Biochemist: How does a nanobody grip a surface where methionine and leucine lie beside acidic side chains and exposed backbone? That is the problem on our target, a HicB family protein from Actinomycetota.

Target: MKTYQASVERDGKFWLIHIPGIGVTQARHLRELDEMARDLVVAMTGETPDSFSLEVTTRLPEEVQEHLRKAAQLRAESSRTQSEAAAEIRIAARQLVDAGLPLRDVGKLLGVSYQRAHQLAS

Starting nanobody: QVQLQESGGGSVQAGGSLTLSCAASGYGFSRSFMGWFRQAPGKENEGVAAINSSGSGATYADSVKGRFTISRDNAKDTVYLRMNSLKPEDTAIYYCASLGRDPDTNKRKLYWGQGTQVTVSS

Co-folded model of the target and the binder:
Amino acid sequence: MKTYQASVERDGKFWLIHIPGIGVTQARHLRELDEMARDLVVAMTGETPDSFSLEVTTRLPEEVQEHLRKAAQLRAESSRTQSEAAAEIRIAARQLVDAGLPLRDVGKLLGVSYQRAHQLAS
Amino acid sequence: QVQLQESGGGSVQAGGSLTLSCAASGYGFSRSFMGWFRQAPGKENEGVAAINSSGSGATYADSVKGRFTISRDNAKDTVYLRMNSLKPEDTAIYYCASLGRDPDTNKRKLYWGQGTQVTVSS
């Protein structure tokens, strides 16, 4: 039994269905995809609808993918800047301790608990 | 039962144009994919073009892309194949086809017209 691959992506107000070696068509709603893809194969090959299998893969629109990539980039930058801030706070805590400040005062100045000031200066 | 009547075939010189039409009628006809197949002498039947039920999505065999255009008028239940830049290898019997349902099994199947000859001379 032959298997056809159908890739689906958003194109304007329609879902574009592409079947390599067969052709393309459009559907308005996701629920129509299987029927429309099957009908496309039948209409272009003349095969009976139950003589082949379909595998349908839906891809996100390029504009959506671009926004998702941007969000991932911003999240990675946020993680990096958080790590940098933590490193700077550790340096500040150590310099205050080396300057002779009690850990309770270091904690107050850095806006952290006494226990956290101890960890940062260790 | 579903009846498909092709018209518009004939003889034309290479580089010429023809427009085929296919009117659908009969008990059990419902709007669905419609398309065109062709069979040249000594060759197997091949899909040429197909159009979905709304007319919003059309597909073409690679051999006719850019030269042939399928369209439909759902008010008349008629599909058209405009063939431009015709070549001798386009010579074939062209068959209209429509997806419908077998009234006995309720399964989808293609219904076929009687065919119209297109002859392209060099």
């Amino acid at each position: 039994m032959k298997t056809y691959q159908a890739s689906v992506e958003r194109d304007g107000k329609f879902w574009l269905i592409h079947i390599p070696g067969i052709g393309v068509t459009q559907a308005r709603h996701l629920r129509e995809l299987d029927e429309m893809a099957r009908d496309l194969v039948v209409a272009m090959t003349g095969e009976t609808p139950d003589s082949f299998s379909l595998e349908v893969t839906t891809r996100l629109p390029e504009e959506v993918q671009e926004h998702l990539r941007k969000a991932a980039q911003l999240r990675a930058e946020s993680s990096r800047t958080q790590s940098e801030a933590a490193a700077e706070i550790r340096i500040a805590a150590r310099q205050l301790v080396d300057a002779g400040l009690p850990l309770r005062d270091v904690g107050k100045l850095l806006g952290v608990s006494y226990q956290r000031a101890h960890q940062l200066a260790s | 039962q579903v009846q498909l009547q092709e018209s518009g075939g004939g003889s034309v010189q290479a580089g010429g144009s023809l427009t085929l039409s296919c009117a659908a009628s009969g008990y059990g006809f419902s709007r669905s994919f419609m398309g065109w197949f062709r069979q040249a002498p000594g060759k197997e039947n091949e899909g040429v073009a197909a159009i979905n039920s709304s007319g919003s999505g059309a597909t073409y065999a690679d051999s006719v892309k850019g030269r042939f255009t399928i369209s439909r008028d759902n008010a008349k239940d008629t599909v058209y194949l405009r063939m431009n830049s015709l070549k001798p290898e386009d010579t074939a019997i062209y068959y209209c086809a429509s997806l419908g349902r077998d009234p006995d099994t309720n399964k989808r199947k293609l219904y076929w017209g009687q065919g119209t000859q297109v002859t392209v001379s060099s």

Structural biologist: Every structure and binding effect here is computed, not measured. Numbering is sequential along each chain, with no antibody scheme. Each mutant is made from the template, the best binder so far.

Biochemist: Would the nanobody bind better or worse after Ala50Val?

Structural biologist: Far worse, the prediction says. Ala50 in CDR2 rests against the target's helical Ala43 and Met44. The mutant has no reliable placement, perhaps because valine needs too much room.

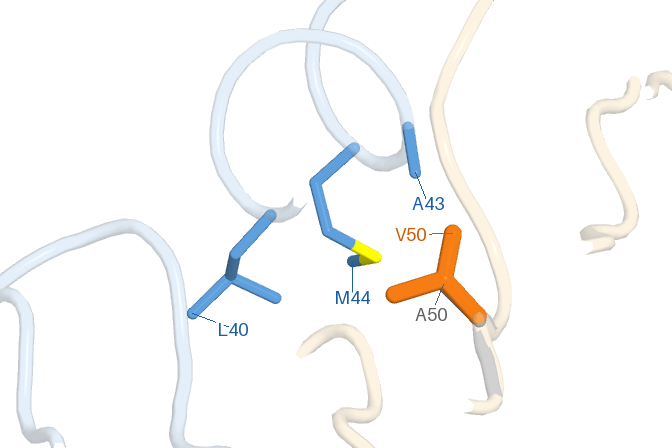
Ala50Val overlaid on the template's pose, with the old side chain gray, the new orange, and target Leu40, Ala43 and Met44 blue. Dashes in these pictures mark polar contacts in a single prediction; the text follows the consensus of the predictions, so the two can differ.

Biochemist: Is Phe33Asn/Asn52Gln/Thr59Phe worse than the template?

Structural biologist: Yes, predicted to be much worse, with no convincing complex. CDR1's Phe33 normally covers target Thr25, Met36, Asp39, Leu40 and Ala43. In CDR2, Asn52 only grazes the target, while Thr59 hydrogen-bonds to its Val24 backbone. No single mutation can be blamed.

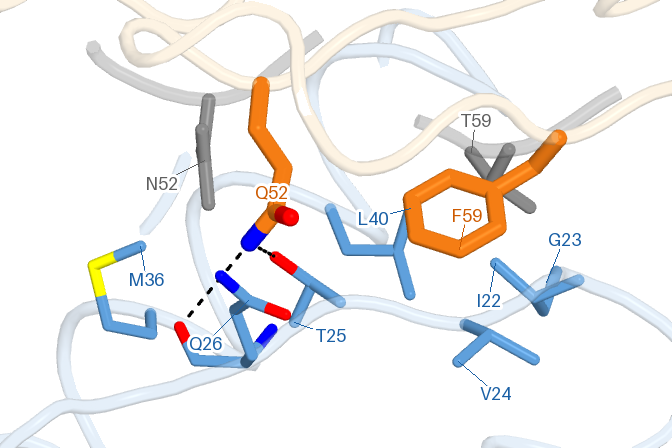
Thr59Phe and Asn52Gln near target Val24, Thr25 and Gln26.

Biochemist: What happens with Phe33Arg/Ala50Val/Arg108His?

Structural biologist: Modelled binding drops sharply, and the orientation is uncertain. Ala50Val could suffice, but the mutant also gives up the Phe33 ring and CDR3's Arg108, which forms salt bridges with target Glu35 and Asp39.

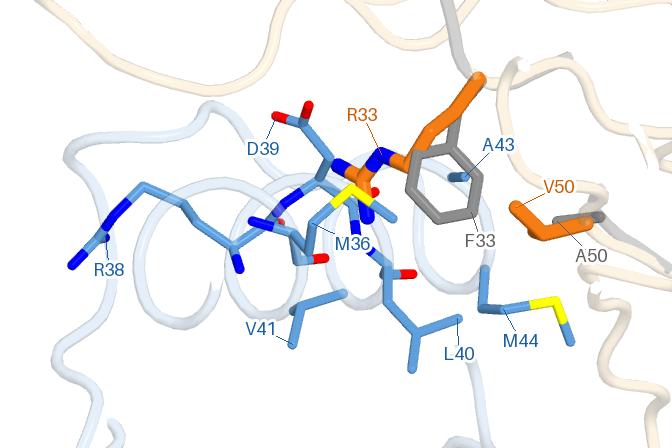
Phe33Arg and Ala50Val overlaid near target Asp39, Ala43 and Met44.

Biochemist: Better or worse after Phe33Pro?

Structural biologist: Far worse, by prediction. No dependable complex emerges. Proline probably cannot span the patch that phenylalanine covers, and may distort the binder's backbone.

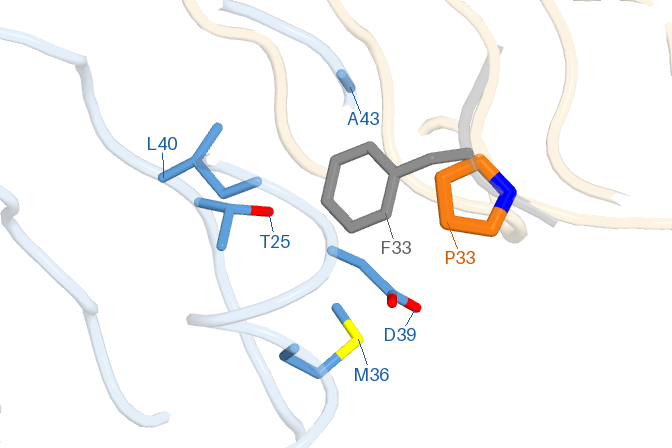
Phe33Pro overlaid near target Met36, Asp39 and Leu40.

Biochemist: Is Ser56Thr a weaker binder?

Structural biologist: No, it is predicted to be comparable, so the template stays. CDR2's Ser56 brushes target Gln26, whereas threonine hydrogen-bonds to it, and binder Arg108 gains packing against target Glu35. The new bond may merely replace one to water.

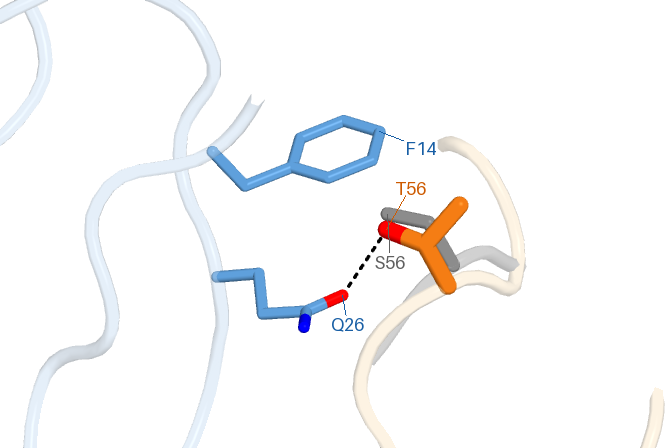
Ser56Thr with target Phe14 and Gln26.

Biochemist: What does Phe33Leu/Ser56Thr/Leu110Phe do?

Structural biologist: Predicted binding weakens, with no settled arrangement. Ser56Thr is neutral alone, so suspicion falls on losing the flat ring at 33 or enlarging CDR3's Leu110, which lies against target Val42 and Gly46.

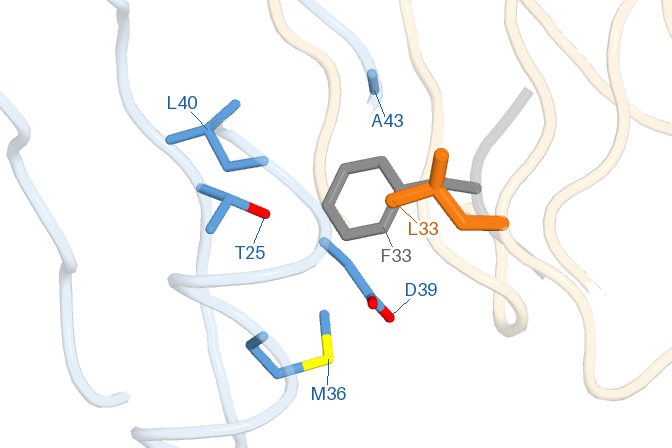
Phe33Leu with target Met36, Leu40 and Ala43.

Biochemist: Would Gly28Ile/Phe33Ser/Gly100Val help or hurt?

Structural biologist: It is expected to hurt. Neither glycine, in CDR1 and CDR3 respectively, steadily contacts the target, and the mutant's placement is unclear. Serine presumably sacrifices the ring's packing, though replacing glycines could also strain the loops.

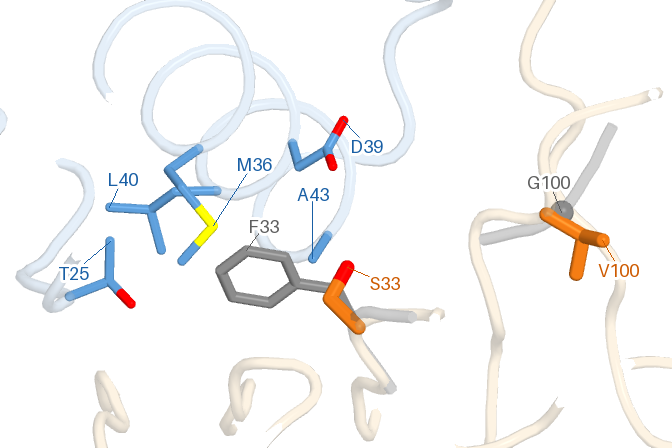
Phe33Ser and Gly100Val overlaid near target Met36, Asp39 and Leu40.

Biochemist: Is Leu99Val worse than the template?

Structural biologist: No, it is predicted to be better, and becomes the template. This CDR3 valine keeps leucine's contacts with target Asp39 and Val42 and adds Ala43, while binder Arg108 gains packing against target Glu35. The shorter side chain may seat the helix more snugly.

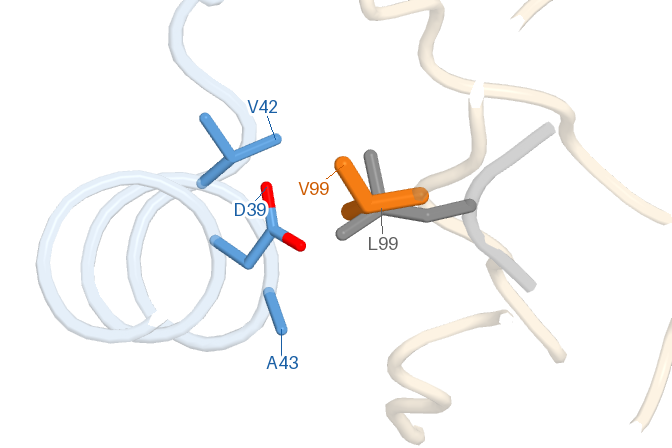
Leu99Val with target Asp39, Val42 and Ala43.

Biochemist: What if we go with Ala58Met?

Structural biologist: Computed binding hardly changes, so alanine stays. Either side chain at this CDR2 position only skims target Val24, so the added bulk apparently goes unused.

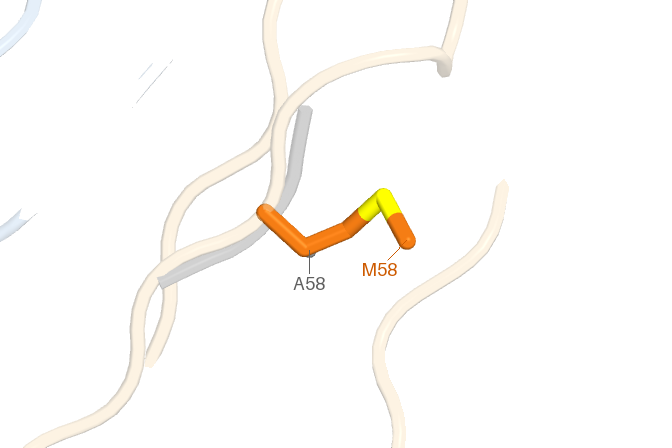
Ala58Met, with no target residue close enough to draw.

Biochemist: Better or worse with Arg101Ser?

Structural biologist: Neither, by prediction, and the template stands. CDR3's Arg101 forms a salt bridge with target Glu35, while serine makes no lasting contact. That charge pair seems dispensable.

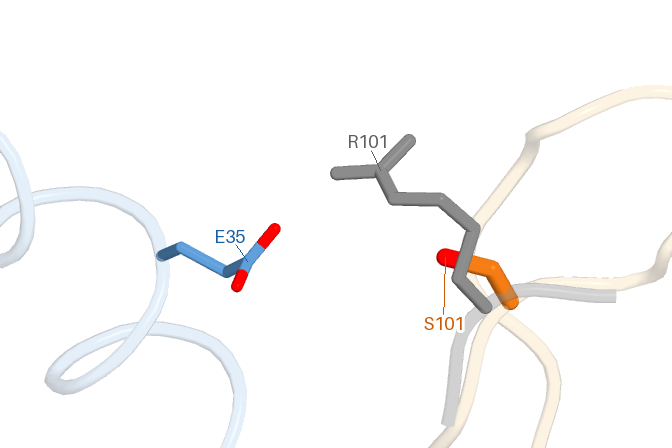
Arg101Ser with target Glu35.

Biochemist: Does Phe33Lys/Ala50Trp/Arg101Gly bind less well?

Structural biologist: Yes, far less well in the model, with no trustworthy placement. Since the Arg101 bridge looks expendable, the likelier causes are a charge replacing the Phe33 ring and tryptophan crowding target Ala43 and Met44.

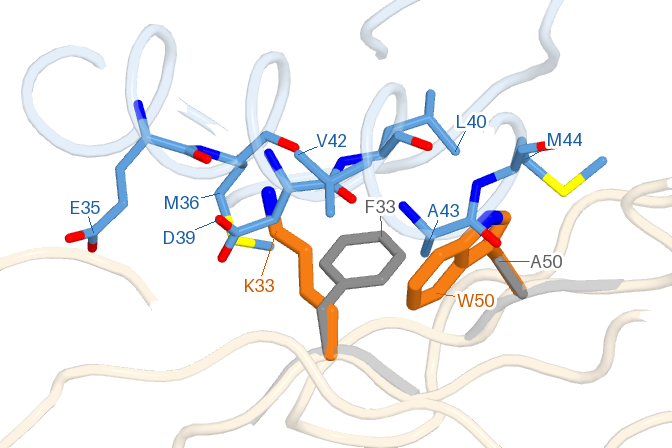
Phe33Lys and Ala50Trp overlaid near target Leu40, Ala43 and Met44.

Biochemist: What happens with Phe33Tyr/Asn52Pro/Ser56His?

Structural biologist: Predicted binding improves, and all three carry forward. Tyr33 retains packing against target Asp39, Leu40 and Ala43 and adds a hydrogen bond to Thr25. In the outgoing template, Asn52 hydrogen-bonds to target Thr25 and Gln26, and Ser56 to Gln26. Those bonds go: Pro52 keeps only the contact with target Met36, and His56 scarcely reaches Gln26. Tyrosine may compensate, but its contribution isn't isolated.

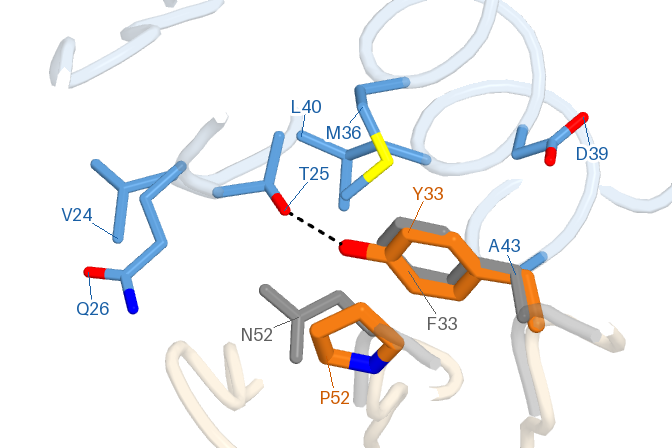
Phe33Tyr and Asn52Pro with target Thr25, Gln26 and Met36.

Biochemist: Would binding be better or worse after Tyr33Trp/Pro52Ala/Val99Asp?

Structural biologist: Much worse, as modelled, with no clear docking. Aspartate puts a negative charge where Val99 meets target Asp39, suggesting repulsion. Tryptophan also lacks tyrosine's hydroxyl, and alanine offers target Met36 less surface than proline.

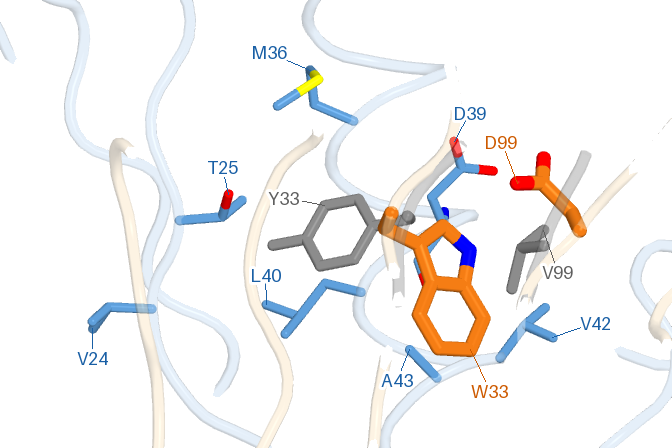
Tyr33Trp and Val99Asp overlaid near target Thr25, Asp39 and Val42.

Biochemist: Is Tyr33Ile worse than the template?

Structural biologist: Yes, predicted to be far worse. Isoleucine still touches target Asp39, Leu40 and Ala43, but loses the Thr25 hydrogen bond. Binder Ala50 and Val99 also lose target Ala43, and Arg101 its salt bridge, so the ring may position the wider interface.

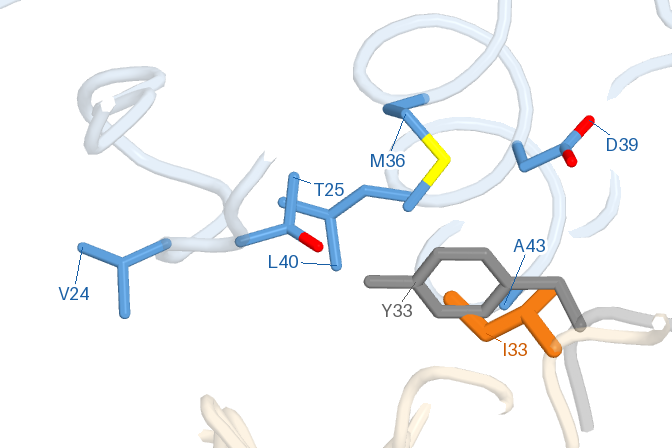
Tyr33Ile with target Thr25, Asp39, Leu40 and Ala43.

Biochemist: What comes of Pro52Ser/Thr59Phe/Leu110Ser?

Structural biologist: Computed binding falls steeply, leaving no credible complex. The serines probably give up nonpolar packing against target Met36 and Val42, while phenylalanine may not fit where Thr59 meets target Val24, Leu40 and Met44.

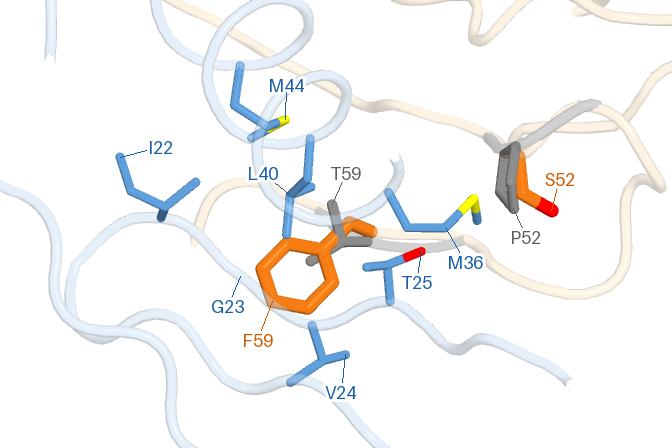
Thr59Phe and Pro52Ser overlaid near target Val24, Met36 and Met44.

Biochemist: Better or worse after Ala50Tyr?

Structural biologist: Far worse, according to the prediction, and the mutant cannot be placed with confidence. As with valine, there seems to be too little space against target Ala43 and Met44.

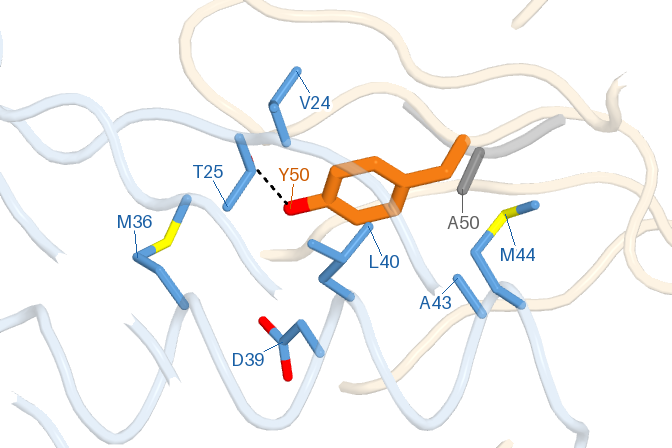
Ala50Tyr with target Leu40, Ala43 and Met44.

Biochemist: Is Gly57Ala/Thr59Asn/Arg101Asn a poorer binder?

Structural biologist: No, it is predicted to be better, and becomes the template. CDR2's Ala57 packs against target Gln26, which glycine only grazes. Asn59 keeps the backbone bond to target Val24 and nestles against Gly23, Leu40 and Met44, while binder Tyr33 gains target Met36. However, binder positions 101 and 108 lose their bridges to target Glu35, Arg108 loses target Pro49, and Val99 loses target Ala43. The new packing may outweigh these losses, but no one mutation can take the credit.

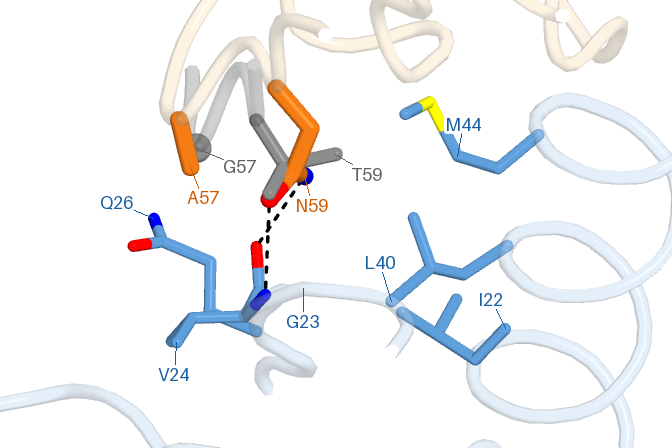
Thr59Asn and Gly57Ala with target Gly23, Val24 and Gln26.

Biochemist: What happens with Val99Asn/Lys109Tyr/Leu110Arg?

Structural biologist: Expected binding becomes much weaker, with no well-defined complex. CDR3's Lys109 hardly contacts target Pro49, but Val99 and Leu110 both press against target Val42, which probably suits polar replacements poorly.

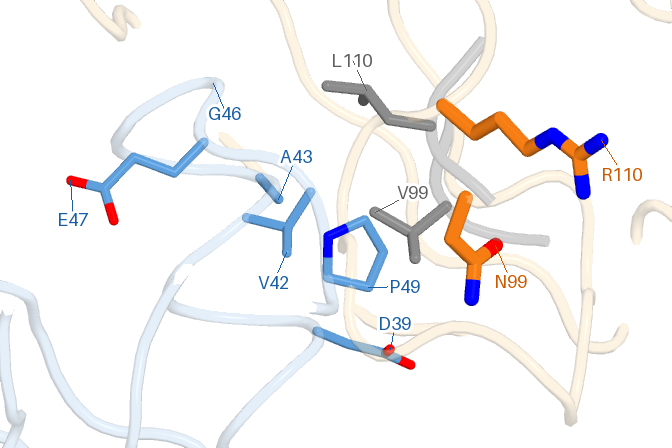
Leu110Arg and Val99Asn overlaid near target Asp39, Val42 and Gly46.

Biochemist: Which design is best overall?

Structural biologist: The one carrying Phe33Tyr/Asn52Pro/Ser56His/Gly57Ala/Thr59Asn/Leu99Val/Arg101Asn. It is predicted to bind far better than the starting nanobody, with a confidently modelled interface.

Its sequence: QVQLQESGGGSVQAGGSLTLSCAASGYGFSRSYMGWFRQAPGKENEGVAAIPSSGHAANYADSVKGRFTISRDNAKDTVYLRMNSLKPEDTAIYYCASVGNDPDTNKRKLYWGQGTQVTVSS

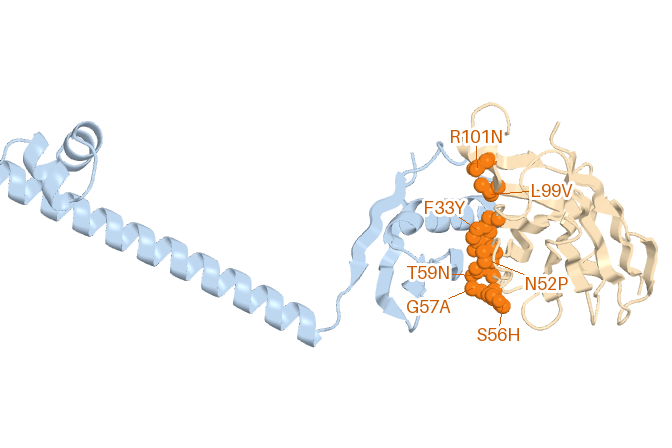
The final complex, with the target pale blue, the binder pale orange and the changed side chains as orange spheres.

Biochemist: So what does this target want from a binder?

Structural biologist: The predictions favor close packing around the target helix that runs through Met36 and Met44. On the binder, that means phenylalanine or tyrosine at 33, with tyrosine also bonding to target Thr25, a tiny alanine at 50, and nonpolar Val99 and Leu110 against target Val42. Framework Phe37 covers the helix's end, and both it and Trp112 touch target Gly46.

Polar contacts flank that core: a compact threonine or asparagine at 59 meets the target's Val24 backbone, and Arg108 pairs with target Asp39. Binder Pro52, His56 and Ala57 are supported only in combination, and salt bridges to target Glu35 appear optional.

The predictions argue against enlarging binder position 50 or removing the aromatic ring at 33. Less certainly, because those mutations come in groups, they disfavor a bulky ring at 59 and polar or charged side chains at 99 and 110.